Scientist: The target, from a gammaproteobacterial LysR family transcriptional regulator, is MSSKKILQEPAARYFLEVVRSGSISEAASRLNVASSAISRQIAKLEASLDTLLFERTARGMQPSAAGELLAAYALRVQMDSDRLFR

The starting nanobody is QVQLVESGGGLAKPGGSLRLSCVATGTIFSIDAMGWYRQAPGKDRELVAEIESNGRTFYADSVKGRFTISRDDAKNAVYLQMSDLKSEDTAVYYCNILLIRRGRGSIADKAYWGQGTRVTVSS

This is the structural model for those sequences.
Amino acid sequence: MSSKKILQEPAARYFLEVVRSGSISEAASRLNVASSAISRQIAKLEASLDTLLFERTARGMQPSAAGELLAAYALRVQMDSDRLFR
Amino acid sequence: QVQLVESGGGLAKPGGSLRLSCVATGTIFSIDAMGWYRQAPGKDRELVAEIESNGRTFYADSVKGRFTISRDDAKNAVYLQMSDLKSEDTAVYYCNILLIRRGRGSIADKAYWGQGTRVTVSS
């Protein structure tokens, strides 16, 4: 039985790509998905966690404090997965 | 605040065409994405097509080659040209716009939906 992830696909990929790019539109382009699909996944995460994961600033989309924690967790999971499959 | 006015739905025969229109009013800022979703009885709402402000489009596999999305930013309007209609296209079609807010709030904090327009494809 596979373990249940805190971030289920595709939410983890979408979330991290917004963190990396600072933009939903750029993340959508890089992932070749609709912007609304990314927006919906982020909204689901925020509702599930009852907190905002991003703040929009003059410099673009920046992770909130909760978003920084989630990004660190998601990156750690991704790094562990990469080690397993190298 | 933001209101979406949909039109163009109705009855069509298989192989026929319909053109859906949606105009957003009350929007002061640019619209980041506009699109169409549909919901058939007993099924989840699904994305049909979306067009971004830079012109990038996305289509569901089930409609590629048959449907064409376009937008007119001067009118804040989005259109769906549906051709070669099939009975499987029968659904309520919802206009959707995405406003990615400048300032506080969720990055996805305003997805606006129309009331829906019914498309029925039957002989």

Where do they meet?

Colleague: Mainly along the target's helices between I24 and E46, and the strands bearing F54, R56 and M61. The nanobody's CDR2 sits around target S25 to S36, while CDR3 reaches I24, I42 and the strands. Numbering is sequential along each chain, not an antibody scheme. All structures and binding changes here are computed, not measured.

Scientist: The binder's A111, in CDR3, has no lasting target contact. Predict how A111M affects complex formation.

Colleague: It is predicted to be strongly favoured. Methionine rests against target S39 and R40, probably filling space alanine cannot reach, which outweighs a few contacts lost elsewhere. This becomes the template, the best design so far, on which further swaps are made.

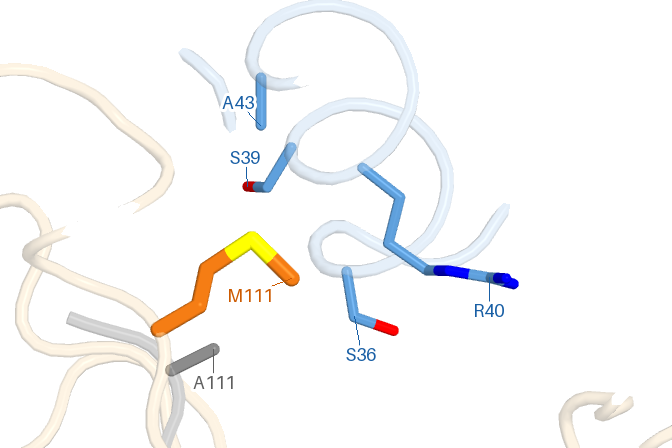
A111M beside target S36, S39, R40 and A43, with the old side chain gray, the new orange and the target blue. Only one of the repeated predictions is pictured each time, with dashes for its possible hydrogen bonds; the text goes by what most predictions agree on, which may be fewer bonds.

Scientist: Our S106, also in CDR3, grazes target E46 and L52. Would you expect S106W to help engagement?

Colleague: No, it should greatly hinder this template. No reliable pose emerges, so contacts cannot explain why.

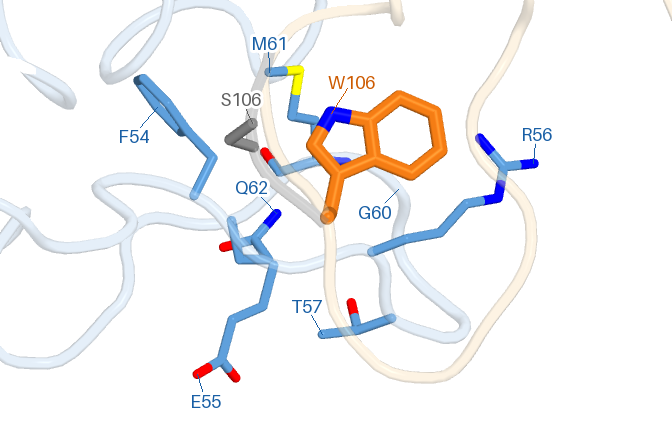
S106W laid onto the earlier pose, near target F54, R56 and M61.

Scientist: Our E52, in CDR2, hydrogen-bonds to target S25 and S35, and I107, in CDR3, contacts S39, I42 and A43. Should I worry about E52Q with I107L?

Colleague: Yes, binding is predicted to worsen sharply. Glutamine keeps only the S35 bond, and leucine shifts toward target I24 and M61. The paired serines may prefer a charged acceptor, but either swap could be responsible.

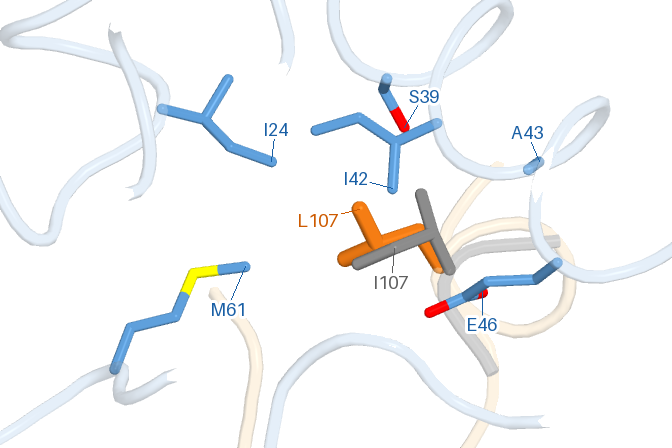
I107L among target I24, I42, A43 and M61.

Scientist: Our R56, in CDR2, lies against target A28 and S29, and G105, in CDR3, brushes L52. What happens with R56K and G105A?

Colleague: Predicted binding gets much weaker, with no dependable pose. Lysine keeps the charge but lacks arginine's flat end group, and alanine restricts the backbone. Either might matter.

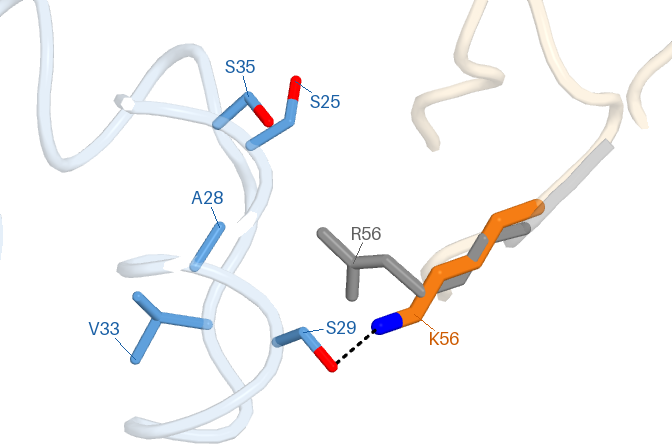
R56K near target A28, S29 and V33.

Scientist: Identify the impact of E52D with S106T, changing our partner for target S25 and S35 and our light contact with E46 and L52.

Colleague: Computed binding strength decreases. Aspartate only grazes S25, and threonine only grazes E46. The shorter acid probably cannot bridge both serines, though it isn't tested alone.

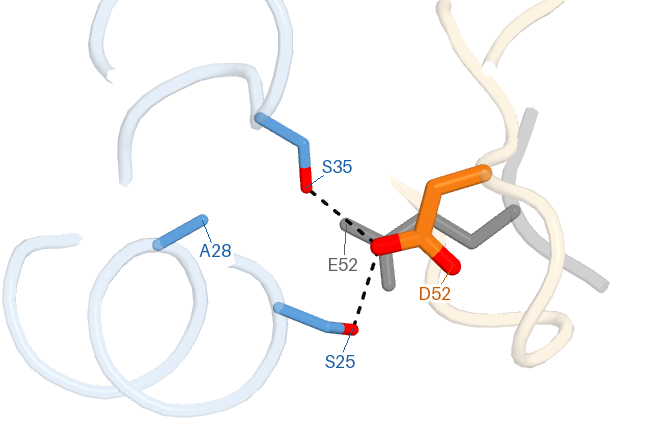
E52D near target S25, A28 and S35.

Scientist: Our E50, in CDR2, hydrogen-bonds to the backbone of target S35 and S36 and to S36's side chain. Our R56 meets A28 and S29, and G105 skims L52. Predict complex formation with E50Q, R56T and G105F.

Colleague: It is predicted to be heavily disfavoured, and the pose is uncertain. An acid suits the exposed backbone NH groups at a helix's start, so neutralising E50 is one plausible cause.

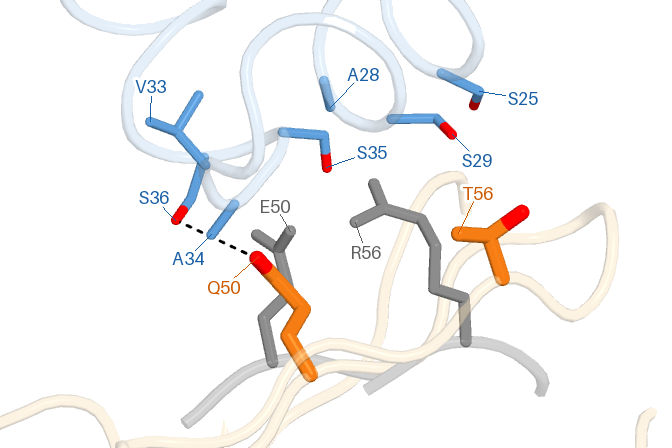
E50Q and R56T near target A28, S29, S35 and S36.

Scientist: In CDR3, I100 touches target I24, R101 touches target R56, and I107 meets S39, I42 and A43. Would I100F, R101L and I107L help?

Colleague: No, they should hinder engagement. Phenylalanine adds target S39 and R56, but L101 nearly loses R56, and L107 trades S39 and A43 for I24 and M61. Extra hydrophobicity alone seems insufficient.

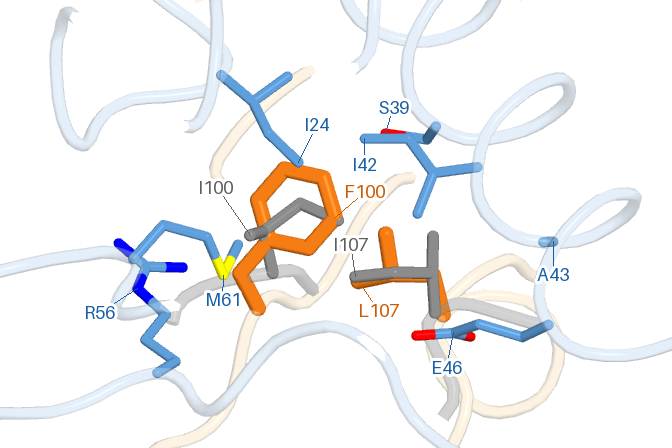
I107L and I100F near target I24, S39, I42 and R56.

Scientist: I'm worried about S106Y, where our serine just reaches target E46 and L52. Should I be?

Colleague: Yes, predicted binding falls steeply, with no trustworthy pose. This template tolerates neither aromatic tried there, for reasons the contacts don't reveal.

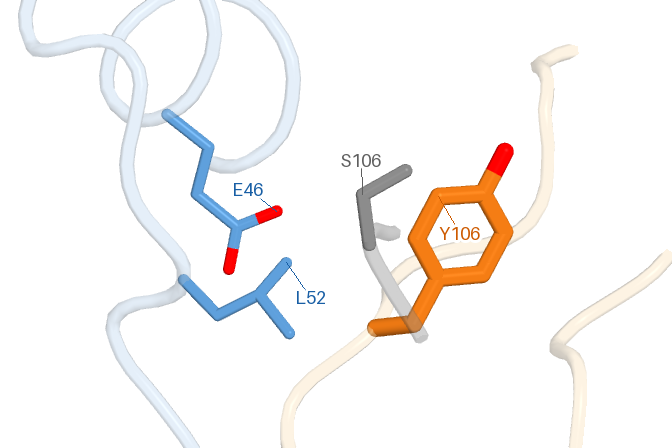
S106Y near target E46 and L52.

Scientist: What happens with R101F and I107L, replacing our contacts with target R56 and with S39, I42 and A43?

Colleague: Modelled binding gets weaker. Phenylalanine hardly reaches target R56, and leucine again leaves S39 and A43. Leucine's shape may fit poorly, but it always comes with other swaps.

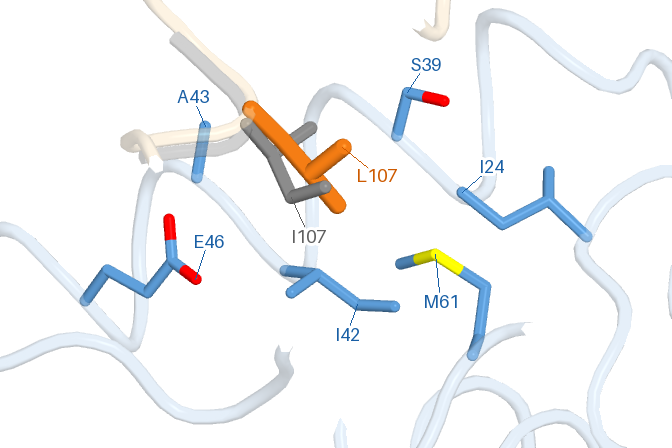
I107L among target S39, I42, A43 and M61.

Scientist: Our R56 contacts target A28 and S29, while our R101 and, faintly, G103 meet the target's R56. Identify the impact of R56S, R101H and G103T.

Colleague: Predicted binding strength drops greatly. None of the new residues holds a contact, so the binder probably loses grip on both helix and strand.

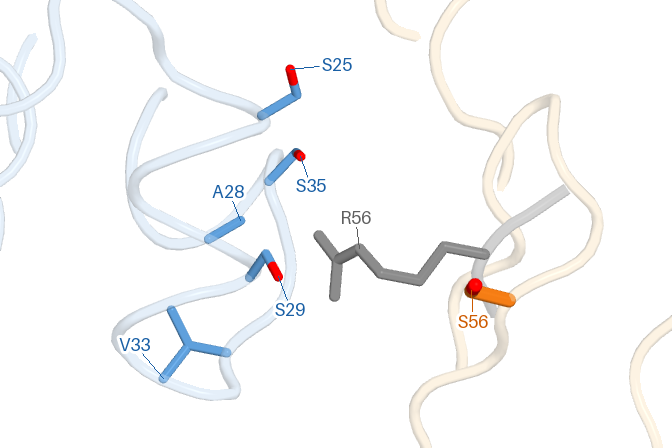
R56S near target A28, S29 and V33.

Scientist: Our L98, in CDR3, covers target S35, S36 and S39. M111 meets S39 and R40, and our R56 meets A28 and S29. Predict complex formation with R56G, L98K and M111W.

Colleague: It is predicted to be strongly disfavoured, without a credible pose. Removing a side chain, burying a charge or crowding the helix could each contribute.

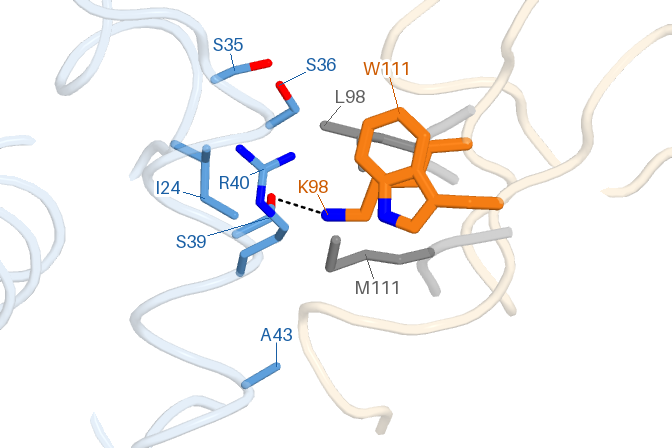
L98K and M111W near target S35, S36, S39 and R40.

Scientist: Our F58, in CDR2, lies over target V33 and A34, E52 bonds to S25 and S35, and I100 touches I24. Would E52Q, F58I and I100E help?

Colleague: No, they should hinder engagement considerably. Glutamine again loses target S25, isoleucine trades A34 for N32, and glutamate finds no stable partner. These losses probably add up.

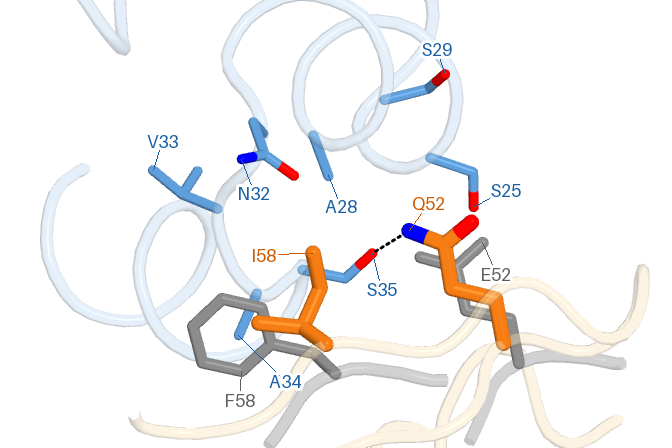
E52Q and F58I near target S25, V33, A34 and S35.

Scientist: Might E52Q with M111S wreck binding? The old residues hold target S25 and S35, and S39 and R40, respectively.

Colleague: Yes, it is predicted to worsen greatly, and no pose is convincing. Serine, like the original alanine, is probably too short to replace methionine, and every variant carrying E52Q has fared badly.

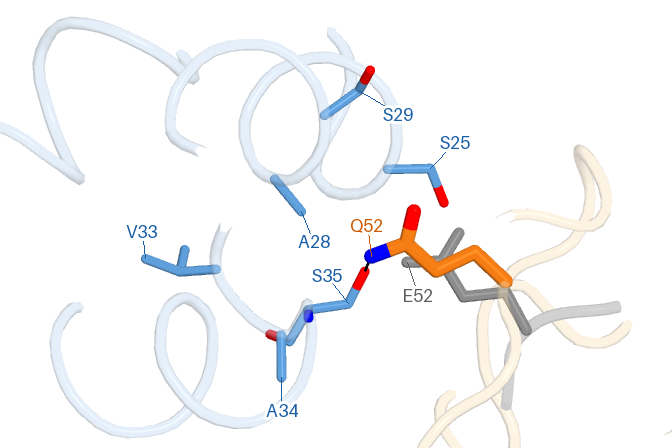
E52Q near target S25 and S35.

Scientist: What happens with G105Y alone, where our glycine skims target L52?

Colleague: Predicted binding gets much weaker. Tyrosine only brushes target L52 and F54, while our I100 and R101 lose their packing against I24 and R56. The loop may need glycine's flexibility.

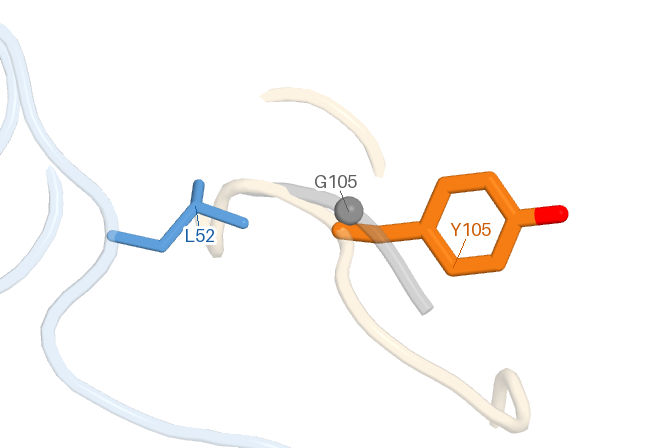
G105Y beside target L52.

Scientist: Our I100 touches target I24, R102 has no persistent contact, and I107 meets S39, I42 and A43. Identify the impact of I100R, R102M and I107F.

Colleague: Computed binding strength increases, making this the template. Phenylalanine keeps isoleucine's contacts and adds target I24, F54 and M61, plausibly filling that hydrophobic pocket better. M102 lies against target R56 and T57. Our R100 also contacts that arginine despite their like charges, and our D32 gains a salt bridge to it. No single swap can take the credit.

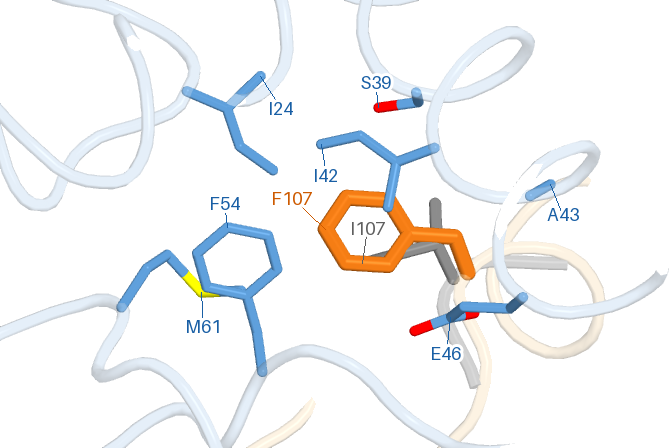
I107F among target I24, I42, F54 and M61.

Scientist: Our S106 still grazes target E46 and L52, and K110, in CDR3, sits near the like-charged target R56. Predict complex formation with S106W and K110Q.

Colleague: It is predicted to be favoured, and this becomes the template. Tryptophan spreads across target E46, D50, T51 and L52. Glutamine makes no lasting contact but may relieve repulsion. S106W alone fared badly earlier, so its effect apparently depends on K110Q, the remodelled CDR3, or both.

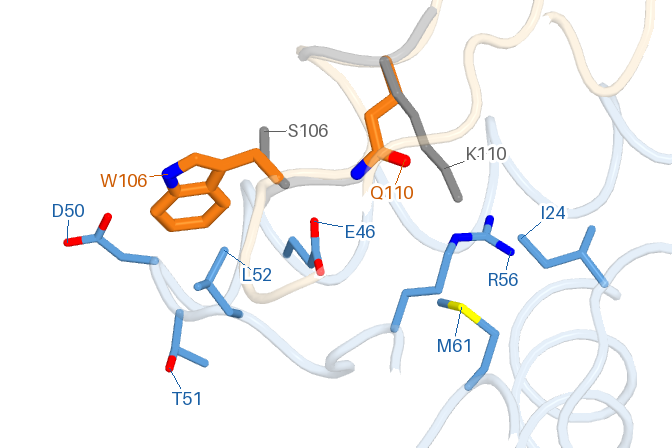
S106W and K110Q near target E46, D50, L52 and R56.

Scientist: Our D32, in CDR1, forms that salt bridge with target R56. Would D32I help?

Colleague: No, it should greatly hinder engagement, and no reliable pose remains. Isoleucine cannot pair with the arginine, so the acid probably matters, especially with our R100 nearby.

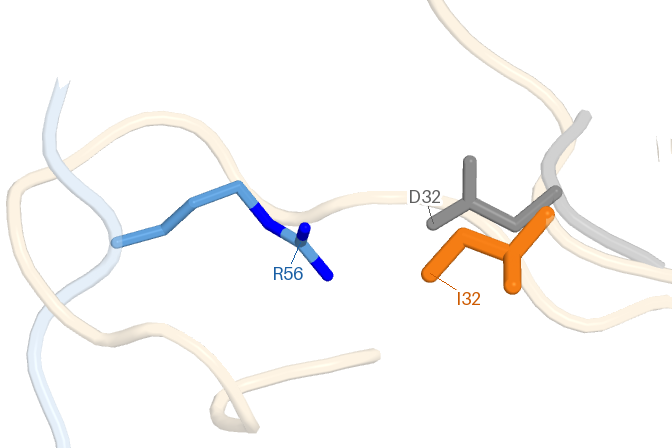
D32I laid onto the earlier pose, beside target R56.

Scientist: Which design is best overall?

Colleague: The one carrying I100R, R102M, S106W, I107F, K110Q and A111M, predicted to bind far better than the start, with a confidently modelled interface: QVQLVESGGGLAKPGGSLRLSCVATGTIFSIDAMGWYRQAPGKDRELVAEIESNGRTFYADSVKGRFTISRDDAKNAVYLQMSDLKSEDTAVYYCNILLRRMGRGWFADQMYWGQGTRVTVSS

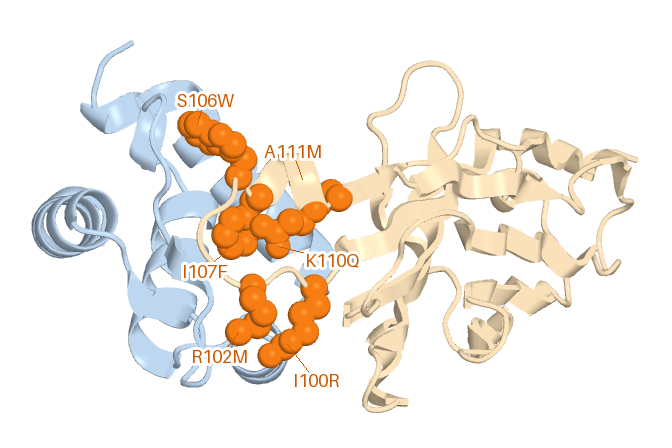
The final complex, target pale blue and binder pale orange, with changed side chains as orange spheres.

Scientist: So what does this target want?

Colleague: The predictions favour acids at binder positions 50 and 52 for target S25, S35 and S36, and another at 32 for target R56. They favour methionine at 111 against S39 and R40. The best design also has phenylalanine at 107 in the hydrophobic pocket, methionine at 102 along the strand and tryptophan at 106, although each arrives with other swaps. Its Y37, R56, F58 and L98 are retained contacts around the target's helices.

The predictions argue against neutralising those acids, shortening binder E52 or R56, putting leucine at 107, bulking up G105, or adding an aromatic at 106 without the accompanying CDR3 changes. Only the single swaps point firmly to one position.